Interviewer: The surface in question belongs to an SRPBCC domain-containing protein from bacteria. What does the binder, an antibody Fv, meet there?

Designer: A largely greasy face, built from strands, loops and a helix. Methionine, leucine and phenylalanine side chains dominate it, with a few charges in between: a lysine and a glutamate on the helix matter most. A good partner has to offer both oily contact and well-placed charge. All structures here are computed, and every effect on binding is a model's reasonable guess, not a laboratory measurement.

Interviewer: Here are the sequences, with residues counted straight along each chain.
Target: MKSLSSEIQIGAPIDLVWKVLTDFANWKDWNPMVTRAEGDAAVGSKLRITMRGPDGKDAMKYEANVITSSAPKSFRWRATAMAGFMLTNDRVFELREEDGRTVFTNREEFKGLMLPLFSGKMSEFVVPMLEEMNKALKAKAEGKS
Starting binder: VH: DVQLQESGPGLVKPSQSLSLTCSVTGYSDEFFVDYNWIRQFPGNKLEWMGYIDYLGYTRYNPSLKNRVSITRDTSKNQFFLKLNSVTAEDTARYYCTRQQGAITYWGQGTLVTVSA VL: DIVMTQSQKFMSTSVGDRVSITCKASQNVDSYLAWYQQKPGQSPKLLIYSASSRHTGVPDRFTGSGSGTDFTLTINNMKSEDLADYFCQQDKSLPMTFGAGTKLELK

Predicted complex (target, then binder):
């Protein structure tokens, strides 16, 4: 398993951050990493995500299943690339309160038989994307987007 | 099975731009795919020129001094190489490749000669 | 740039021989090392990825070994169809780089 993550502090209440984070239909308006997201945060629900490319257009579409949804603290989805056992990607959102602020952890977890083939390049591309989403969530939740 | 085919002019004059097309068929999944351009000089030396990834981000070999650009048209399953200000030293066989992790499929290559 | 060195440009061999082709990286590349076979008039074909894993359809007589900076491609029971150029390639850091190749020839 490979795990890549980024954290940020957000000056907003945890319940507000959770609502912004799990309102997938509105991700297109604040999350620079997607052009479209559809679905809800209920366990067992299917999410449909369209990634945004550097030209602002649709780059890649994928589906994920909600695995855990424990408001307002944690959310996990699972996407499967290729034949499912070859590469599995979990996206994990964790929130906690610290001194009147919310700490948001944005994590990608990768498993599967093909993982050794990818691990040399993943952090170079994945971590900056996590950081950009974190900044956008912060701005949105603080009322700055 | 994945198949790649390079196309474009085989003869280019010095100082002009070289433009090539790669057409891709037979794939089922784009997750973490890089589309590379690689050239092979007379004498068999191989040089990676750059790639465009599955999200459309590009990376280039610094040795090409910003002469190279790679673009794509996802609606046609094609990606493109442009190499500016060519000289005779750019004469090579040009390959496109589809790389997913460590697994790489190569096209047949197309010979480009730079001559007056 | 990581320089990939194949010290032998040519290797003379006979059918049935065990042949070892070496490749040295100027920096640690972990196991992000591939071996390619190229026959005249053809594109390179992937033989070994991740230093030691055979690509689909590659005969068992091809074996990759090594990690870090020193790598070996071994051909057991060499056959006439194995006469080709062999290239190593690192994919640890950009730019990706190739060895200059080793040509197998008949004695």
């Amino acid at each position: 398993m490979k795990s890549l993550s980024s954290e940020i502090q957000i000056g907003a209440p945890i319940d507000l951050v959770w609502k912004v984070l799990t309102d997938f239909a509105n991700w297109k308006d604040w999350n620079p990493m997607v052009t479209r997201a559809e679905g809800d945060a209920a366990v067992g629900s299917k999410l449909r995500i369209t990634m945004r490319g550097p030209d602002g257009k649709d780059a890649m579409k994928y589906e994920a299943n909600v695995i855990t949804s424990s408001a307002p603290k944690s959310f996990r989805w699972r996407a499967t690339a290729m034949a499912g056992f070859m590469l599995t990607n979990d996206r994990v959102f964790e929130l906690r309160e610290e001194d009147g602020r919310t700490v948001f952890t944005n994590r990608e977890e990768f498993k599967g038989l093909m993982l050794p083939l990818f691990s040399g390049k993943m952090s170079e591309f994945v971590v900056p994307m996590l950081e950009e989403m974190n900044k956008a969530l912060k701005a949105k939740a603080e009322g700055k987007s | 099975d994945v198949q790649l085919q390079e196309s474009g002019p085989g003869l280019v004059k010095p100082s002009q731009s070289l433009s090539l097309t790669c057409s891709v068929t037979g794939y089922s999944d784009e997750f973490f795919v890089d589309y590379n351009w690689i050239r092979q000089f007379p004498g068999n030396k191989l040089e990676w020129m750059g790639y465009i990834d599955y999200l459309g981000y590009t990376r280039y070999n610094p040795s090409l001094k910003n002469r190279v650009s790679i673009t794509r048209d996802t609606s046609k399953n094609q990606f493109f190489l442009k190499l500016n200000s060519v000289t005779a030293e750019d004469t090579a066989r040009y390959y496109c490749t589809r790389q997913q992790g460590a697994i790489t499929y190569w096209g047949q290559g197309t010979l480009v000669t730079v001559s007056a | 740039d990581i320089v990939m060195t194949q010290s032998q440009k040519f290797m003379s061999t006979s059918v049935g021989d065990r042949v070892s082709i070496t490749c040295k990286a100027s920096q640690n590349v972990d196991s992000y090392l591939a071996w390619y076979q190229q026959k005249p008039g053809q594109s390179p074909k992937l033989l070994i990825y991740s230093a030691s894993s055979r690509h689909t359809g590659v005969p068992d007589r091809f074996t990759g070994s090594g990690s870090g900076t020193d790598f070996t491609l071994t051909i057991n029971n060499m056959k006439s169809e194995d006469l080709a150029d062999y290239f190593c390639q690192q994919d640890k850091s950009l730019p990706m780089t190739f060895g200059a190749g080793t040509k197998l020839e008949l004695k």

Designer: In the starting model, heavy-chain Phe31 and Phe32 cover target residues such as Met60, Leu87 and Phe110. Heavy-chain Asp34 and light-chain Asp91 form salt bridges with target Lys121, and heavy-chain Arg59 forms one with target Glu124.

Interviewer: Say we engineer p.Gly56Tyr into the heavy chain. Gain, loss, or no real change in predicted binding?

Designer: A predicted loss, so the start remains the running best. Gly56 sits in CDR-H2 and only grazes target Pro54. The model can't place Tyr56 with confidence. Perhaps a bulky ring crowds a spot that previously held no side chain.

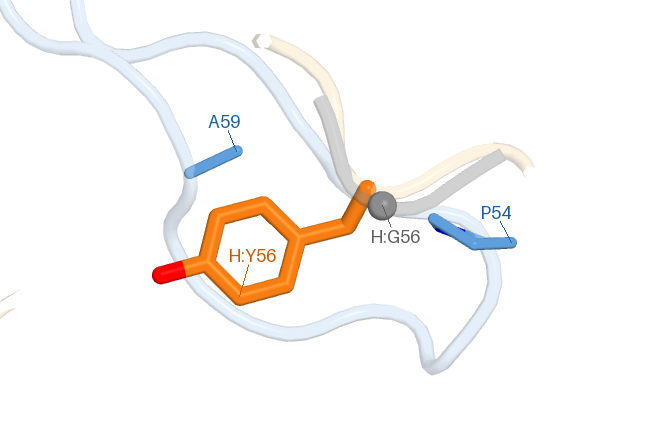
Gray is the old side chain, orange the new one and blue the target in this close-up of heavy-chain p.Gly56Tyr near target Pro54 and Ala59. Throughout, dashed lines are the polar contacts of just the one model drawn; some don't hold up in repeat predictions, and the text doesn't count them.

Interviewer: True or false: heavy-chain p.Phe32Leu together with p.Arg59Pro would cost the binder some of its predicted binding.

Designer: True, binding is predicted to drop, and the mutant is set aside. Phe32, in CDR-H1, lies against target Leu87, Phe110 and Phe118; Arg59, in CDR-H2, holds the salt bridge with target Glu124. Neither replacement is placed reliably. Proline has no charge to offer Glu124, which may contribute, but the two swaps can't be judged separately.

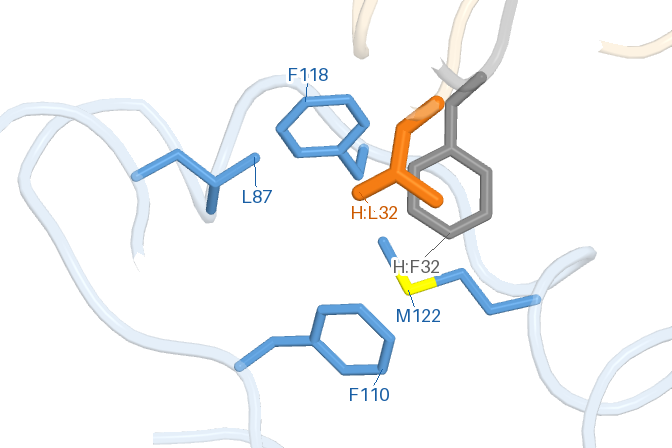
Close-up of heavy-chain p.Phe32Leu with target Leu87, Phe110, Phe118 and Met122.

Interviewer: Evaluate heavy-chain p.Asp53Tyr with p.Leu55Phe: better binder, worse binder, or equivalent?

Designer: Worse binder, by prediction, so the start still stands. Both residues are in CDR-H2. Asp53 brushes target Phe125, while Leu55 nestles among target Met51, Ala59 and Met129. The model is unsure where either new ring goes. Two larger side chains may be too much for this space, though the pair doesn't show which one hurts.

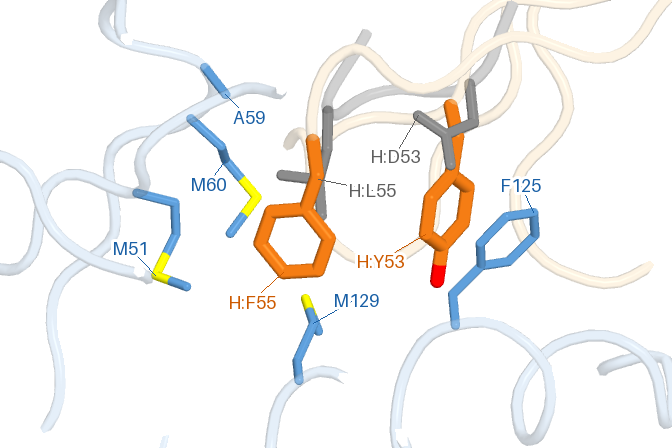
Close-up of heavy-chain p.Leu55Phe and p.Asp53Tyr with target Met51, Ala59, Met60, Phe125 and Met129.

Interviewer: Say we engineer heavy-chain p.Gly101Leu. Gain, loss, or no real change?

Designer: A large predicted gain, and this mutant becomes the running best. Gly101, in CDR-H3, touches target Leu117 and Phe118 only lightly; Leu101 rests firmly against Leu117. An oily side chain meeting an oily residue is a plausible reason. Elsewhere, heavy-chain Tyr57 gains a hydrogen bond to the backbone of target Arg52, and light-chain Tyr32 gains one to target Lys2, while heavy-chain Phe32 leaves target Phe118.

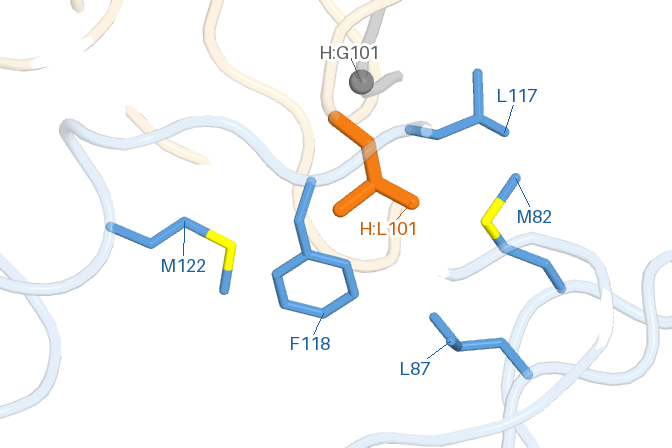
Close-up of heavy-chain p.Gly101Leu with target Met82, Leu87, Leu117, Phe118 and Met122.

Interviewer: True or false: heavy-chain p.Leu101Tyr plus light-chain p.Tyr32His would cost this new version predicted binding.

Designer: True, and the predicted loss is large; Leu101 and Tyr32 stay. Tyr101 actually touches more of the target, adding Leu87, Phe118 and Met122 to Leu117. Light-chain His32, in CDR-L1, keeps target Gly120 but gives up Lys2, Phe118 and Ser119. The hydrogen bonds from heavy-chain Tyr57 to the Arg52 backbone and from light-chain Asp91 to target Ser119 also vanish. Those losses may outweigh the extra contact, but the pair leaves the cause open.

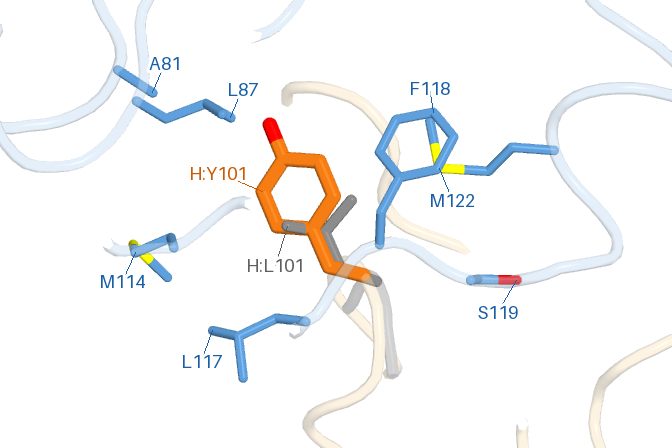
Close-up of heavy-chain p.Leu101Tyr with target Ala81, Leu87, Met114, Leu117, Phe118, Ser119 and Met122.

Interviewer: Evaluate heavy-chain p.Arg59Leu: better, worse, or equivalent?

Designer: Far worse, by prediction, and the running best is unchanged. In this version Arg59 merely skims target Glu124 and Phe125, and Leu59 has no reliable placement. Since this swap stands alone, the loss belongs to it. Removing a positive charge near Glu124 is the likely reason.

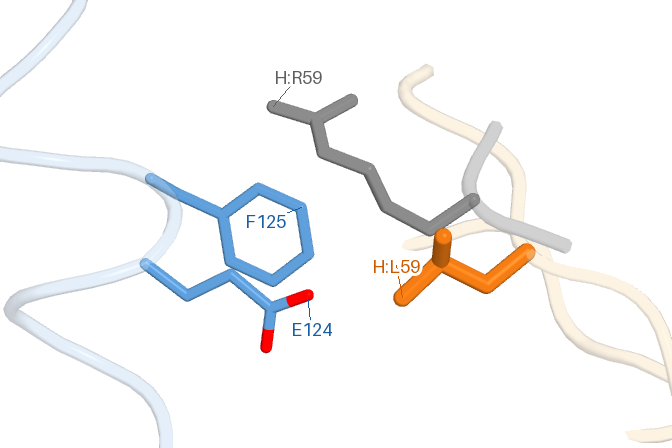
Close-up of heavy-chain p.Arg59Leu with target Glu124 and Phe125.

Interviewer: Say we engineer heavy-chain p.Tyr54Phe and p.Tyr57Arg. Gain, loss, or no real change?

Designer: A large predicted loss; both tyrosines stay. Phe54 keeps target Met60 but loses Phe125. Arg57 keeps Pro54 and reaches Met129, yet gives up Gly53 and the hydrogen bond to the Arg52 backbone. Heavy-chain Arg59 regains its salt bridge with target Glu124, and even that doesn't rescue the mutant. A charged chain may be a poor stand-in for Tyr57's ring, but the swaps are untested singly.

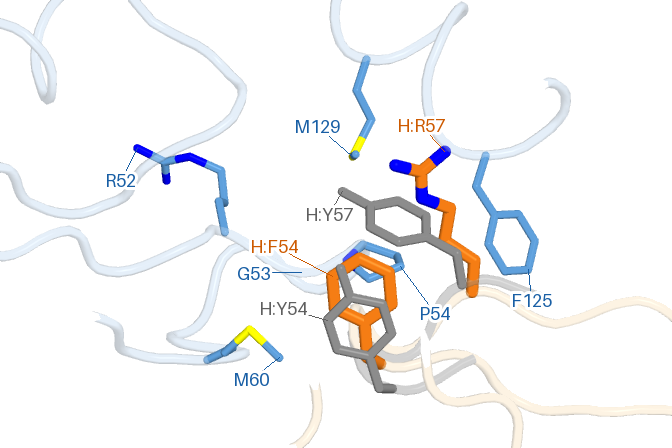
Close-up of heavy-chain p.Tyr57Arg and p.Tyr54Phe with target Arg52, Gly53, Pro54, Met60, Phe125 and Met129.

Interviewer: True or false: light-chain p.Asp91Thr would cost the binder some of its predicted binding.

Designer: True, a large loss is predicted, so Asp91 remains. This CDR-L3 residue hydrogen-bonds to target Ser119 and pairs backbone to backbone with target Gly120 and Lys121. Thr91 can't be positioned confidently. The swap is isolated, and losing a negative charge beside Lys121 is a reasonable suspect.

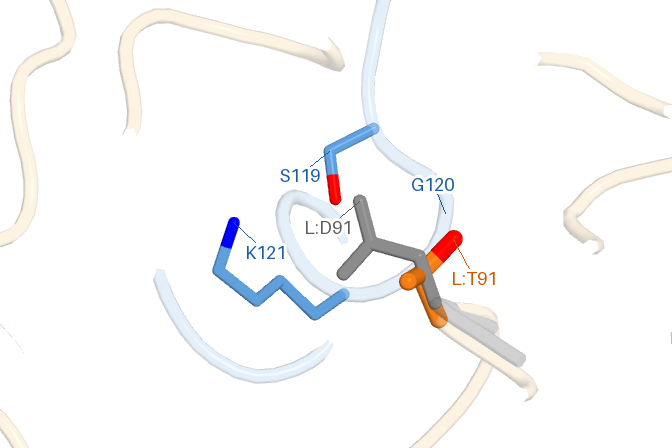
Close-up of light-chain p.Asp91Thr with target Ser119, Gly120 and Lys121.

Interviewer: Evaluate heavy-chain p.Asp34Gly with light-chain p.Leu94Phe: better, worse, or equivalent?

Designer: Far worse, by prediction, and neither swap is kept. Asp34 forms a salt bridge with target Lys121, which glycine, lacking a charged side chain, can't make. Light-chain Leu94 lies along target Lys121 and Glu124, and its backbone hydrogen-bonds to Glu124; Phe94 has no dependable position. Either change could be responsible, or both.

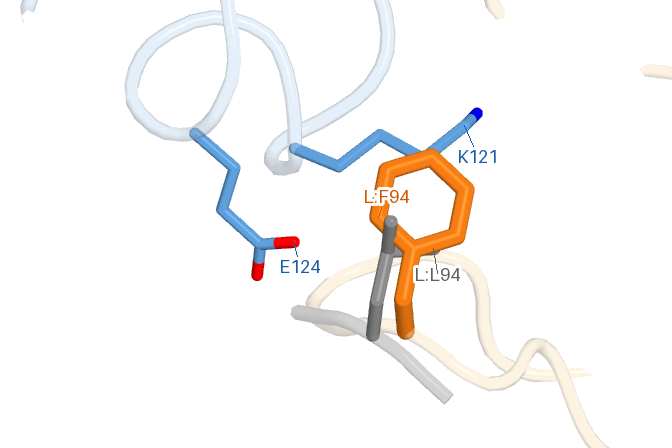
Close-up of light-chain p.Leu94Phe with target Lys121 and Glu124.

Interviewer: Say we engineer heavy-chain p.Leu101Gly, back to the original residue, and light-chain p.Lys92Asn. Gain, loss, or no real change?

Designer: A large predicted loss, so Leu101 and Lys92 stay in the running best. Gly101 gives up the side chain that covers target Leu117. Light-chain Lys92 pairs with target Lys121 through its backbone, and Asn92 isn't placed with confidence. Asparagine has a backbone too, so the contacts don't really explain its part, and the loss can't be divided.

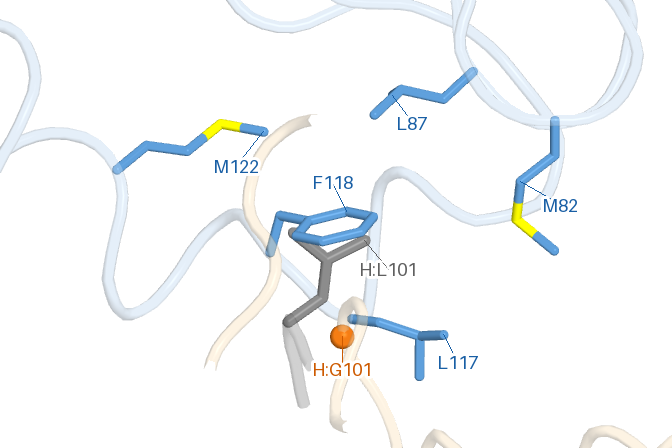
Close-up of heavy-chain p.Leu101Gly with target Met82, Leu87, Leu117, Phe118 and Met122.

Interviewer: True or false: light-chain p.Tyr32Lys would cost the binder some of its predicted binding.

Designer: False; binding is predicted to hold about level, and the running best keeps Tyr32. Lys32 has no lasting contact, whereas Tyr32 hydrogen-bonds to target Lys2 and covers Phe118, Ser119 and Gly120. The whole binder shifts, however. Heavy-chain Asp29 gains Ala81 and a hydrogen bond to the Met82 backbone, while heavy-chain Leu55 loses Met51 and Ala59. The new contacts may offset the lost ones.

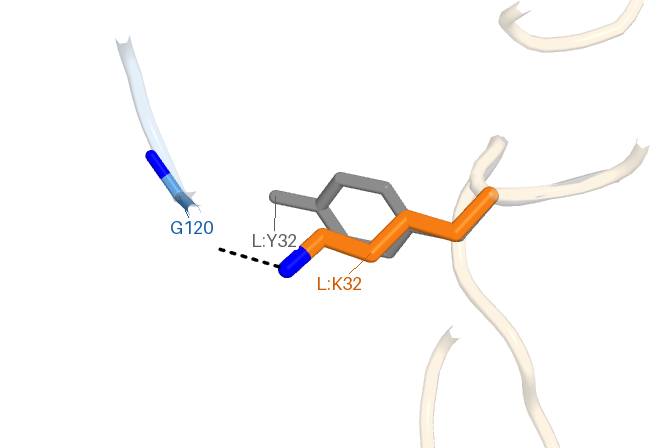
Close-up of light-chain p.Tyr32Lys near target Gly120, with the old binder laid onto the shifted pose.

Interviewer: Evaluate heavy-chain p.Phe31Tyr: better, worse, or equivalent?

Designer: Equivalent, by prediction, and Phe31 stays. Both rings sit against target Met60 and Ala81. Tyr31 loses Tyr62 but gains a hydrogen bond to target Asn89, a polar contact that may roughly repay the lost one.

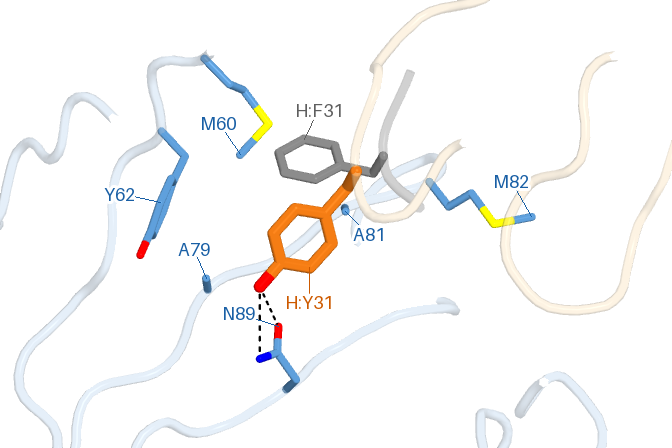
Close-up of heavy-chain p.Phe31Tyr with target Met60, Tyr62, Ala79, Ala81, Met82 and Asn89.

Interviewer: Say we engineer heavy-chain p.Asp53Asn. Gain, loss, or no real change?

Designer: A large predicted gain, and this mutant becomes the running best. The old and new side chains both lie against target Phe125, so direct contact hardly changes. What does change is nearby: heavy-chain Arg59 regains its salt bridge with target Glu124, though heavy-chain Tyr51 loses Lys121. Removing a negative charge from the neighborhood of acidic Glu124 may be what helps.

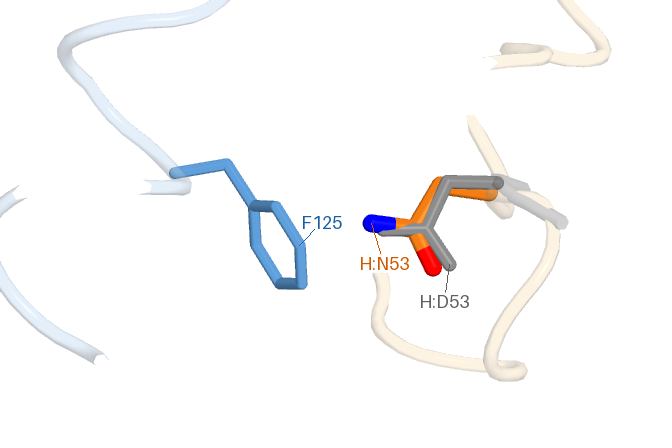
Close-up of heavy-chain p.Asp53Asn with target Phe125.

Interviewer: True or false: heavy-chain p.Leu101Gly, this time with light-chain p.Tyr32Asp, would cost predicted binding.

Designer: False; it is predicted to gain binding, plainly though not hugely, and both swaps carry forward. Gly101 only skims the target where Leu101 covered Met82 and Leu117, and heavy-chain Ala102 and Ile103 also let go of Leu117. Light-chain Asp32 trades Tyr32's broader contacts for a hydrogen bond to the Gly120 backbone. Heavy-chain Phe31 adds Ala79 and Thr88. An acidic side chain may suit the area near target Lys2, but the pair doesn't settle which swap helps.

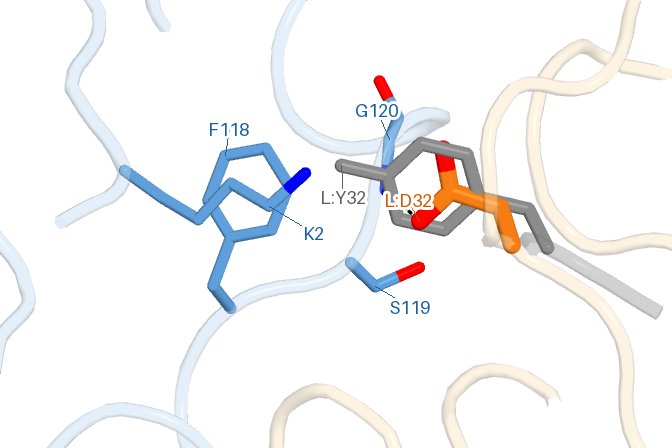
Close-up of light-chain p.Tyr32Asp with target Lys2, Phe118, Ser119 and Gly120.

Interviewer: Evaluate heavy-chain p.Asp29Glu with light-chain p.Leu94Phe: better, worse, or equivalent?

Designer: Far worse, by prediction, so Asp29 and Leu94 remain. Glu29 keeps target Ala81 and exchanges Met86 for Met82. Phe94 keeps Lys121 but loses Glu124, including the backbone hydrogen bond. Heavy-chain Tyr57 also loses its bond to the Arg52 backbone. The larger ring at 94 may disturb that edge, though the pairing leaves doubt.

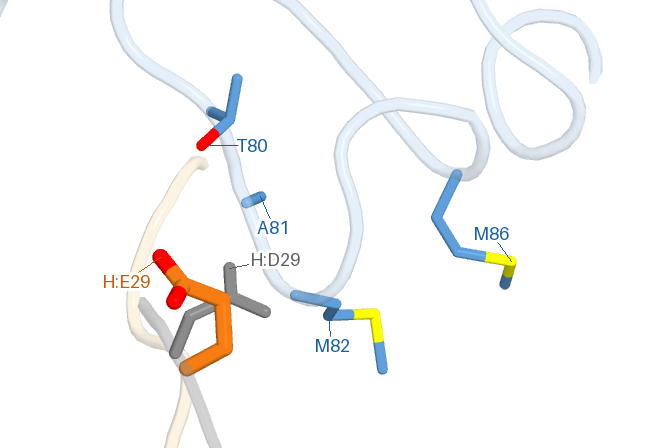
Close-up of heavy-chain p.Asp29Glu with target Thr80, Ala81, Met82 and Met86.

Interviewer: Say we engineer heavy-chain p.Tyr57Leu and p.Arg59Leu. Gain, loss, or no real change?

Designer: A large predicted loss; the running best stands. Leu57 still meets target Pro54 and Phe125 but drops Gly53 and the hydrogen bond to the Arg52 backbone. Leu59 has no stable contact, the Glu124 salt bridge is gone, and the binder shifts. Leucine can supply neither the polar group nor the charge, a likely reason, though the shares are unknown.

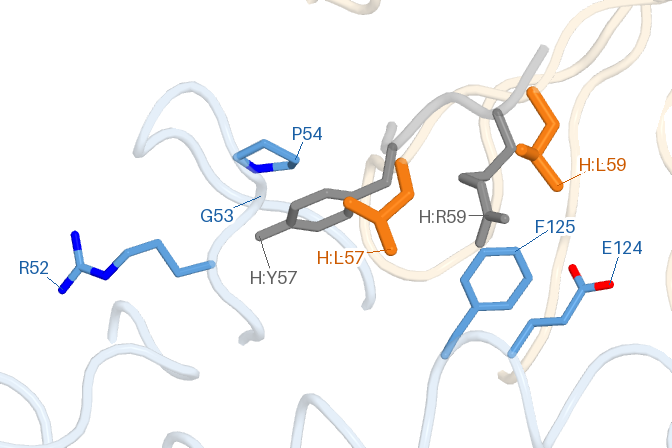
Close-up of heavy-chain p.Tyr57Leu and p.Arg59Leu with target Arg52, Gly53, Pro54, Glu124 and Phe125.

Interviewer: True or false: heavy-chain p.Leu55Ile with p.Gly56Asn would cost the binder some of its predicted binding.

Designer: False; binding is predicted to be retained, with no real change, so neither swap is adopted. Ile55 keeps all of Leu55's neighbors: target Met51, Ala59 and Phe125. Asn56 settles against Pro54, while heavy-chain Tyr57 loses its bond to the Arg52 backbone. Similar size and oiliness probably explain why isoleucine is tolerated.

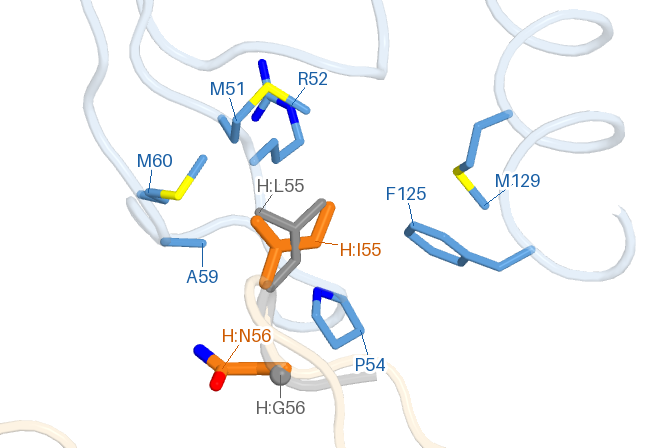
Close-up of heavy-chain p.Leu55Ile and p.Gly56Asn with target Met51, Arg52, Pro54, Ala59, Met60, Phe125 and Met129.

Interviewer: Which design stands at the end?

Designer: The one carrying heavy-chain p.Asp53Asn and light-chain p.Tyr32Asp, with heavy-chain residue 101 back to glycine. It is predicted to bind far better than the start.
Final binder: VH: DVQLQESGPGLVKPSQSLSLTCSVTGYSDEFFVDYNWIRQFPGNKLEWMGYINYLGYTRYNPSLKNRVSITRDTSKNQFFLKLNSVTAEDTARYYCTRQQGAITYWGQGTLVTVSA VL: DIVMTQSQKFMSTSVGDRVSITCKASQNVDSDLAWYQQKPGQSPKLLIYSASSRHTGVPDRFTGSGSGTDFTLTINNMKSEDLADYFCQQDKSLPMTFGAGTKLELK

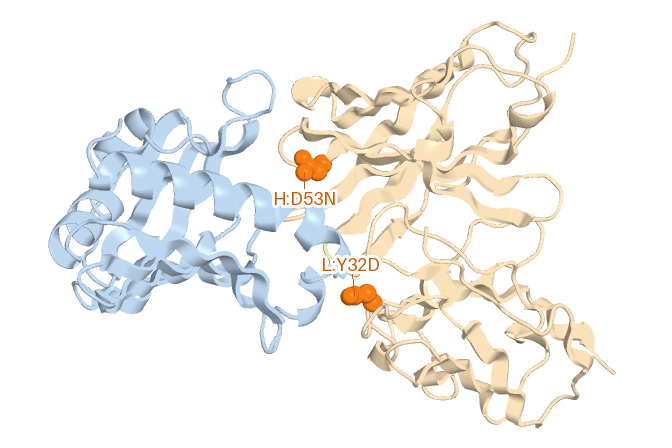
The whole final complex, with the target in pale blue, the binder in pale orange and the side chains that differ from the start as orange spheres.

Interviewer: So what does this target want from a binder?

Designer: The predictions favor charge matched to the helix. Heavy-chain position 59 wants a positive side chain facing target Glu124; leucine fails there even alone. Light-chain position 91 wants aspartate beside Lys121, and heavy-chain Asp34 probably helps there too, though its loss is only seen alongside another swap.

Around those charges, keep the oily and aromatic cover. Heavy-chain position 31 accepts phenylalanine or tyrosine over Met60 and Ala81. Position 55 suits a mid-sized oily residue, leucine or apparently isoleucine. Tyrosines at 54 and 57 look worth keeping, as does light-chain Leu94, but all three are tested only in pairs.

At heavy-chain position 53, neutral asparagine is favored over aspartate. Avoid tyrosine at 56. Position 101 depends on its surroundings: leucine helps early, yet glycine returns in a better design alongside light-chain Asp32. That aspartate looks promising, but its own share of the gain remains unproven. Finally, don't just count contacts: a swap can touch more of this target and still be predicted to bind far worse.